Biochemist: Which surface of the target does the binder cover?

Structural biologist: A patch of loops on NosL, a nitrous oxide reductase accessory protein from Neolewinella. The binder is a helical miniprotein of 77 residues. All structures and binding effects here come from prediction, and none from experiment.

Biochemist: The target sequence is MKNQVLSGFMSLLLTIFLCTCDRAHPVSIAYGMDQCEFCRMAIVEVNYGAELITEKGRVMKYDAAECMVNHLAQEEIAVQKLYAVPYDQPATLRPVDSLFFVIDASVRSPMGANLAAFSSEGALPKDVIPLDWATVAQMLTK

The starting binder is DRERERRELRQALRTARPLAEVVRRYFEARQRGEVPEAVDPEEAALQRVMAGMSPEELRRFNEAYQDRYRRYRELLQ

Predicted complex (target, then binder):
Amino acid sequence: MKNQVLSGFMSLLLTIFLCTCDRAHPVSIAYGMDQCEFCRMAIVEVNYGAELITEKGRVMKYDAAECMVNHLAQEEIAVQKLYAVPYDQPATLRPVDSLFFVIDASVRSPMGANLAAFSSEGALPKDVIPLDWATVAQMLTK
Amino acid sequence: DRERERRELRQALRTARPLAEVVRRYFEARQRGEVPEAVDPEEAALQRVMAGMSPEELRRFNEAYQDRYRRYRELLQ
């Protein structure tokens, strides 16, 4: 009797933990309401933006990917996951590893680094060379 | 390094000025029950995001958008 109740209780608890685990999913940006963790301004640019989730589950939102890079360069943060908004899919967040980045004068990002993310190579501006996130992070912190 | 900061502010204003007007026009039109015609894909994409906002969210979004770039203009005076 007690083993059967305990087994059912453990199964229910495991199911609840699986259903409530959101650390693999980004938290949507509330434009005009959320503030950039680095520059402290309201996030308003819907074609740019970034999000960092720490290993402890803290969510940090940024108005541009360059703000996230600068924050990471300034502080030691235990990062679980990084996201950016694709320019061609505004107000959405995708893992940085799934994105194509461009640094080019034709991209006029909010903080002036001329950095944007794109969801695919087909979405890129003409005559630009895409970069991966690791390269972008290295270039911006030098 | 005040001059570099001013150059960066001017660049930020040039980047954002056309879109700030798109946001303002959309907010005003939606108060009248209208939907403005988008003139290019970037404007259309921004309007799609705004279309998903409640009236209160849109009002706050417009205020935050205009306030950000108004402060940049004031710093350049």

What happens with A to Q at position 16 and R to K at position 68?

Structural biologist: That mutant is predicted to boost binding greatly and becomes the current lead. On the binder's third helix, R68 lies against target M41 and forms a salt bridge with D63. K68 keeps both, and adds a salt bridge to E45 and a hydrogen bond to the A42 backbone, although binder Y65 lets go of E45. On the first helix, A16 grazes target E45, while Q16 also brushes Y48 and R108. Lysine's compact charged tip probably suits this acidic spot, but the two mutations share the credit.

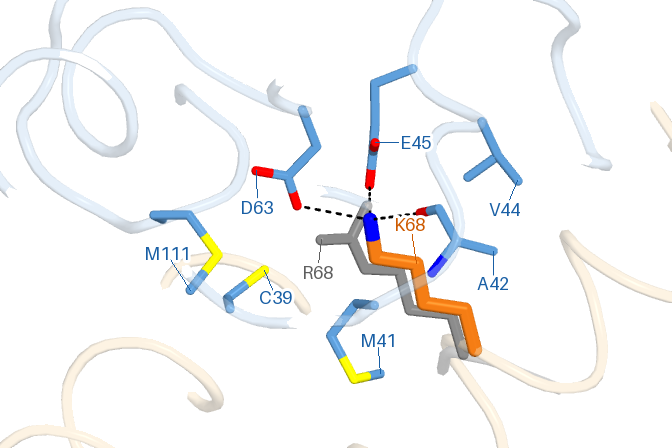
R to K at position 68 near target M41, A42, E45 and D63, with the old side chain gray, the new one orange and target residues blue. Throughout, dashed lines are the polar contacts of just the one model drawn; the text goes by what most predictions agree on, which may be fewer bonds.

Biochemist: What about T to W at position 15 and K to L at position 68?

Structural biologist: Predicted binding diminishes sharply, and the binder has no reliable placement. Leucine cannot make the lysine's salt bridges, and tryptophan may be too bulky where T15 meets target R108.

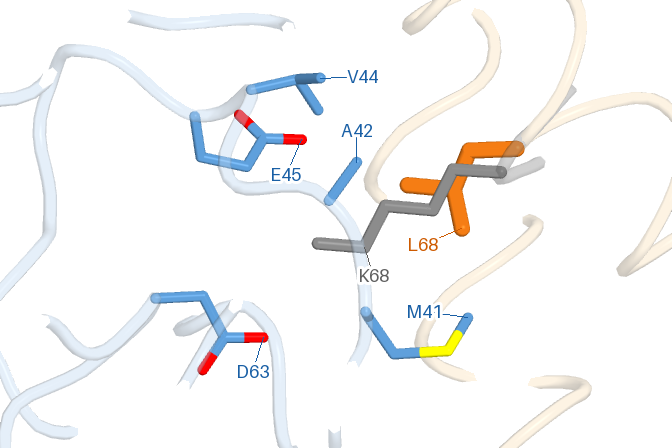
K to L at position 68, beside target M41, E45 and D63.

Biochemist: And E to R at position 8, with D to E at position 67?

Structural biologist: The pair is predicted to boost binding, so both mutations join the current lead. E8, on the first helix, only skims target M111, whereas R8 rests against M111 and G112. Neither residue at 67 holds a lasting target contact, so I suspect arginine's longer reach matters more, though it isn't tested alone.

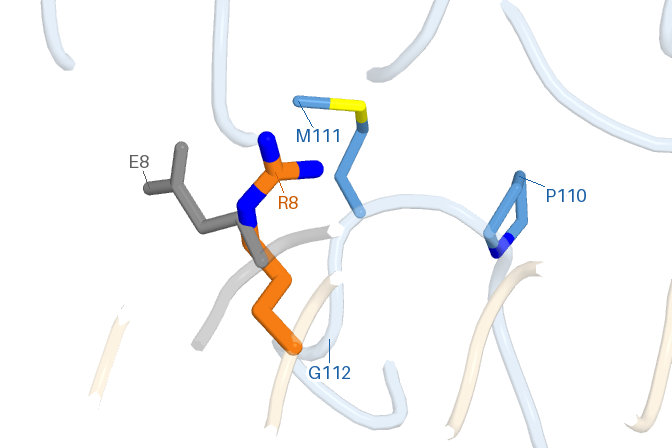
E to R at position 8, beside target P110, M111 and G112.

Biochemist: How do R to S at position 60 and F to N at position 61 fare?

Structural biologist: They are expected to diminish binding greatly, leaving the docking uncertain. In the current lead, these third-helix residues cover a largely nonpolar area: R60 leans on target M33, and F61 on Y31, V44 and V46. Small polar replacements would probably leave it exposed.

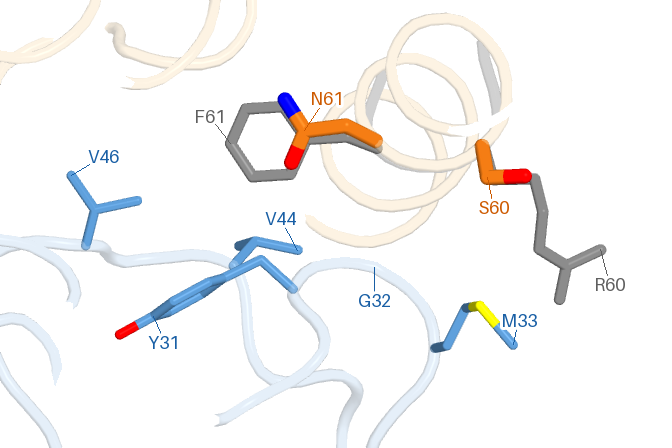
R to S at position 60 and F to N at position 61, overlaid on the earlier pose near target Y31, M33, V44 and V46.

Biochemist: Suppose we take A to I at position 64 and Y to H at position 69.

Structural biologist: Modelled binding diminishes steeply, with no dependable arrangement of the complex. Binder A64 sits against target G32, where a branched side chain may not fit. Histidine may also be too short to preserve Y69's hydrogen bond to target E45.

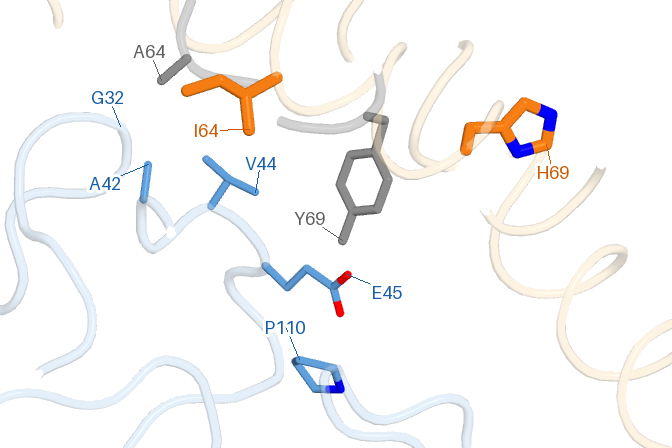
A to I at position 64 and Y to H at position 69, near target G32 and E45.

Biochemist: What of A to F at position 64 and Y to W at position 69?

Structural biologist: Again the prediction is greatly diminished binding and no trustworthy pose. A ring could crowd target G32, and tryptophan lacks the hydroxyl that tyrosine offers E45. I can't separate those effects.

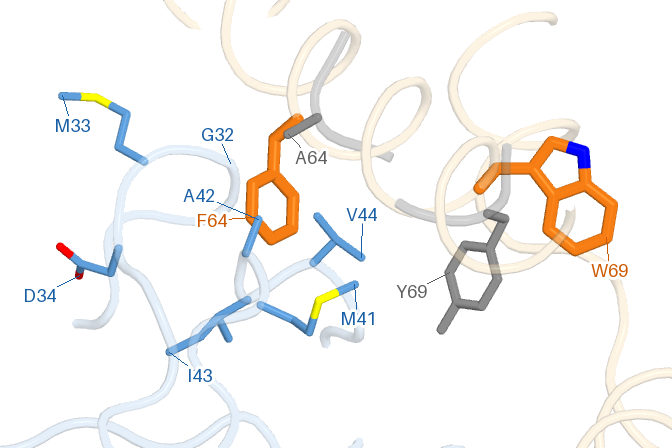
A to F at position 64 and Y to W at position 69, overlaid on the earlier pose near target G32, M33 and V44.

Biochemist: How about Q to S at position 11 and M to E at position 53?

Structural biologist: These are predicted to diminish binding heavily, and the binder's position becomes unclear. Its Q11 hydrogen-bonds to target N114, a gap serine may not span. M53, in a binder loop, lightly touches target Y31, so glutamate could put a charge beside the nonpolar area.

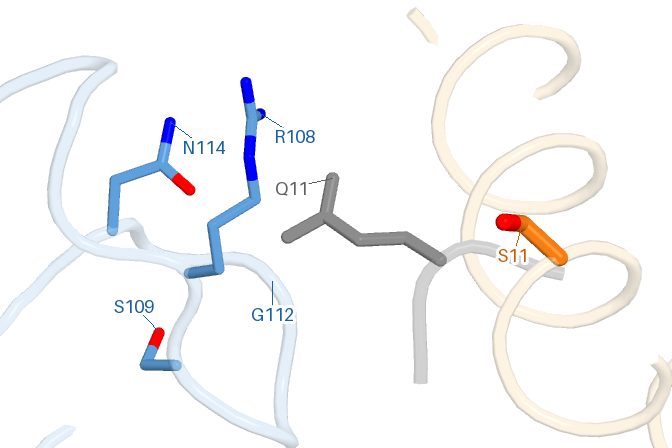
Q to S at position 11, overlaid on the earlier pose near target R108, G112 and N114.

Biochemist: And A to Y at position 45, with K to T at position 68?

Structural biologist: Computed binding diminishes greatly, without a convincing docked structure. Threonine is uncharged and too short to replace lysine between target E45 and D63. A45, on the binder's second helix, just grazes target P90, and there may be no room for tyrosine.

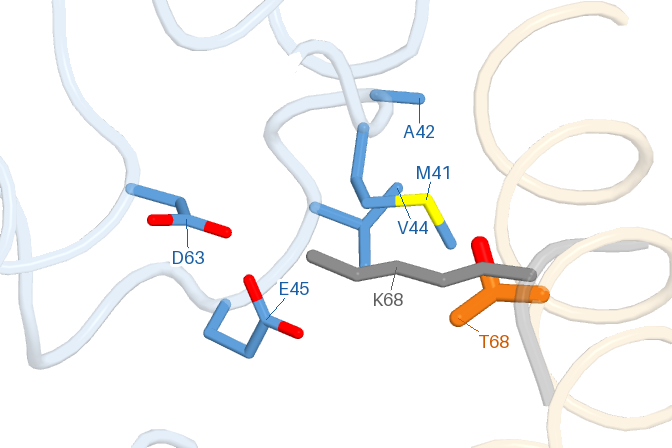
K to T at position 68, overlaid on the earlier pose near target A42, E45 and D63.

Biochemist: What follows from R to Q at position 8 and L to Q at position 46?

Structural biologist: The mutant is predicted to diminish binding substantially. Q8 keeps target G112 but loses M111. Binder Q46 still meets the target's V46, but sets a polar amide against a nonpolar side chain. Nearby, binder F61 loses that valine and V49 loses P90. New contacts elsewhere, including binder A12 with M111 and A45 with P90, apparently don't compensate.

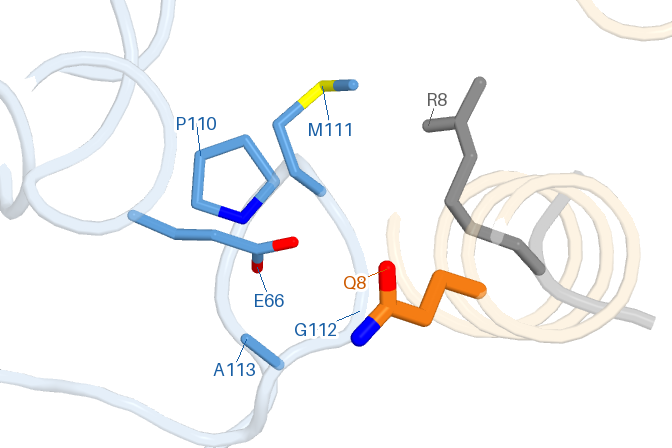
R to Q at position 8, beside target P110, M111 and G112.

Biochemist: Take F to M at position 61 and Y to L at position 69.

Structural biologist: Predicted binding diminishes, though less severely. M61 retains target Y31 and V44 but misses V46, and L69 cannot hydrogen-bond to E45. Binder V49 also slips from P90 and A91, while Q16 settles against E45. Methionine seems only a partial substitute for the broad ring.

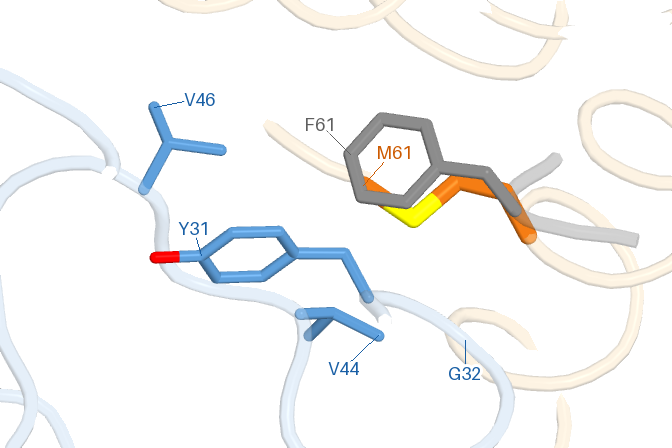
F to M at position 61, among target Y31, V44 and V46.

Biochemist: What about V to M at position 49 and R to Y at position 60?

Structural biologist: Together they are expected to diminish binding considerably. Binder V49 nestles among target V46, P90 and A91; methionine keeps V46 but trades the other two for Y31. Y60 gives up the contact with M33, and binder F61 loses V46. Shape appears to matter here as well as greasiness.

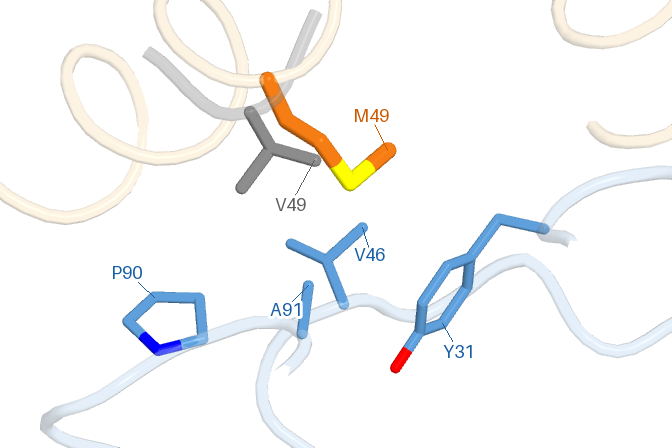
V to M at position 49, among target Y31, V46, P90 and A91.

Biochemist: And R to V at position 8, with Q to S at position 16?

Structural biologist: Binding is predicted to diminish greatly. V8 touches target G112 but not M111. In the current lead Q16 rests on target P110, whereas serine merely brushes E45. Binder K68 and Y69 also lose their hydrogen bonds to A42 and E45, though Y65 gains one to E45. Shortening the first helix's side chains may unsettle the third helix's fit.

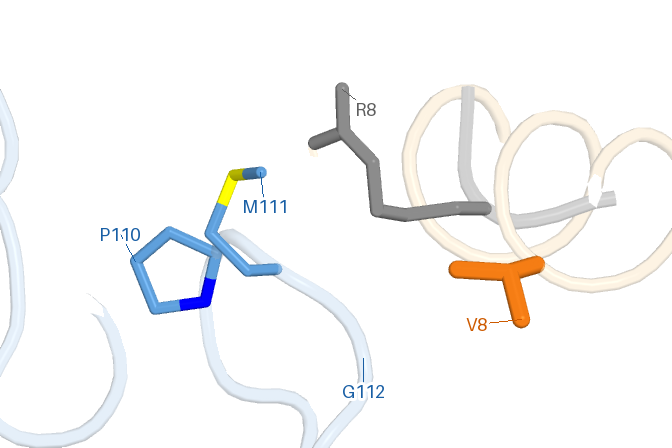
R to V at position 8, near target M111 and G112.

Biochemist: How does R to M at position 8 do with A to S at position 64?

Structural biologist: It diminishes modelled binding. S64 stays against target G32 and adds a hydrogen bond to its backbone, but M8 only skims M111 and G112. The looser contact at 8 may outweigh the new bond, or serine may carry its own cost.

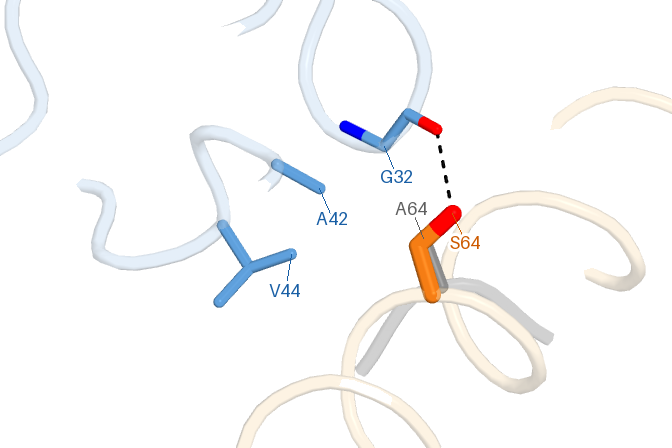
A to S at position 64, near target G32, A42 and V44.

Biochemist: What about R to Q at position 8 and Y to W at position 65?

Structural biologist: The prediction is diminished binding. Binder Y65 lies on target V44; tryptophan keeps that, hydrogen-bonds to its backbone and reaches E45. Q8, however, retains only a faint touch on M111. Losing arginine could be masking an acceptable tryptophan.

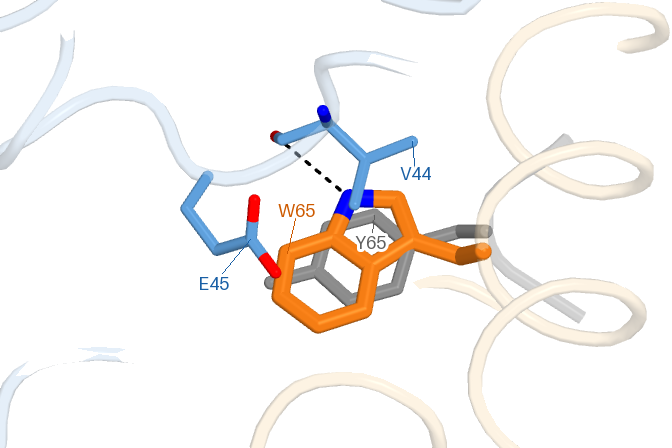
Y to W at position 65, beside target V44 and E45.

Biochemist: And L to W at position 46, with K to S at position 68?

Structural biologist: Expected binding diminishes drastically, and no pose is credible. Serine, like leucine and threonine at 68, offers no charge to target E45 and D63. Tryptophan may also overfill the space where leucine meets target V46.

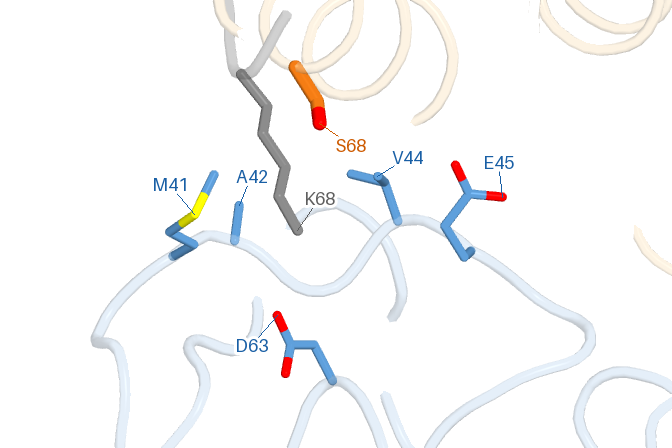
K to S at position 68, near target M41, E45 and D63.

Biochemist: What happens with R to G at position 14 and E to K at position 42?

Structural biologist: That combination is predicted to diminish binding strongly. Binder E42 accepts a hydrogen bond from target Y87, while lysine only lies against it. Binder F61 loses V46, though Q11 gains G112. Position 14 has no persistent target contact either way, but glycine could destabilize the first helix.

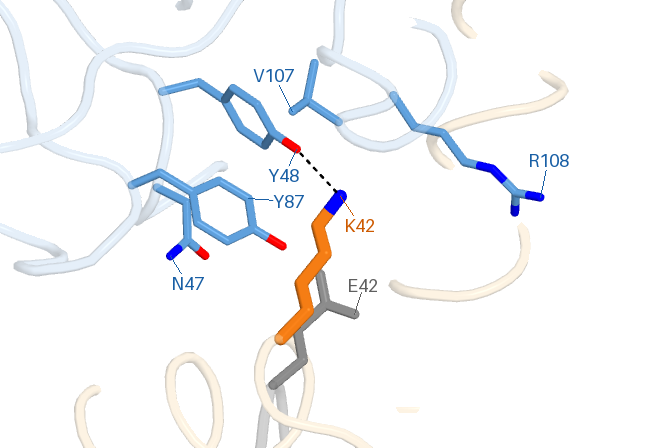
E to K at position 42, near target Y87 and R108.

Biochemist: And R to M at position 8, with Q to N at position 16?

Structural biologist: Computed binding diminishes greatly. M8 holds target M111 but loses G112, and the shorter N16 only grazes P110 and E45. The first helix probably needs length at both positions to reach this loop.

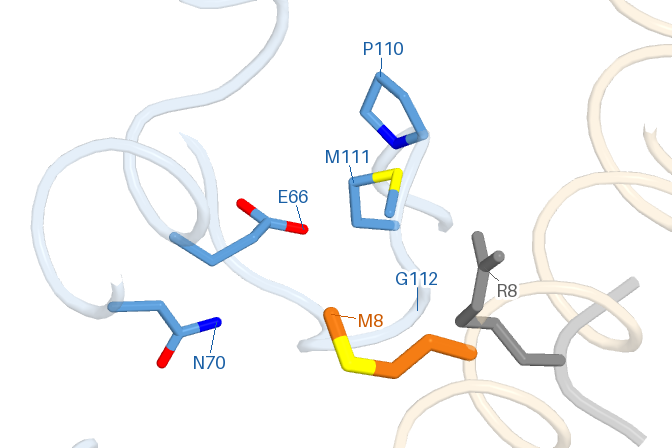
R to M at position 8, beside target P110, M111 and G112.

Biochemist: Which design comes out best overall?

Structural biologist: The current lead, carrying E to R at position 8, A to Q at position 16, D to E at position 67 and R to K at position 68. It is predicted to bind far better than the start, with a confidently modelled interface. Its sequence is DRERERRRLRQALRTQRPLAEVVRRYFEARQRGEVPEAVDPEEAALQRVMAGMSPEELRRFNEAYQEKYRRYRELLQ

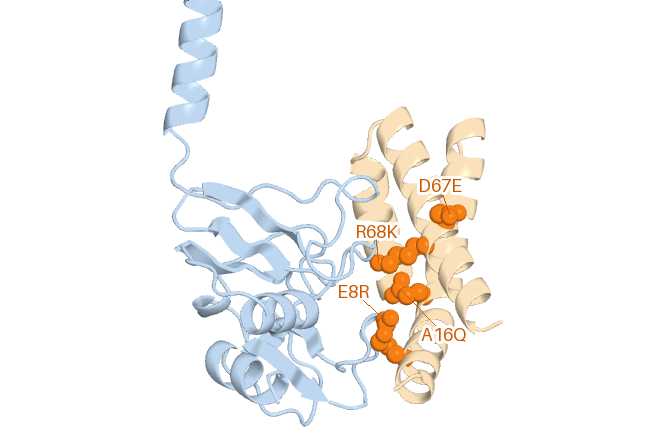
The whole final complex, with the target pale blue, the binder pale orange and side chains that differ from the start as orange spheres.

Biochemist: So what does this target want from a binder?

Structural biologist: The predictions favor lysine at binder position 68 between target E45 and D63, with Y69 also bonding to E45. They favor nonpolar side chains of the right shape, L46, V49 and F61, around target V46, and a small residue at 64 against G32. Long polar side chains, R8, Q11 and Q16, reach the target loop from P110 to N114. At the edges, binder E42 bonds to Y87, while T15, R60, Y65 and Y72 cover R108, M33, V44 and M41, respectively.

They disfavor an uncharged residue at 68, bulk at 64, polar replacements at 46 or 61, shorter side chains at 8, 11 or 16, and charge reversal at 42. Because every mutant pairs two mutations, each single-position preference remains an inference.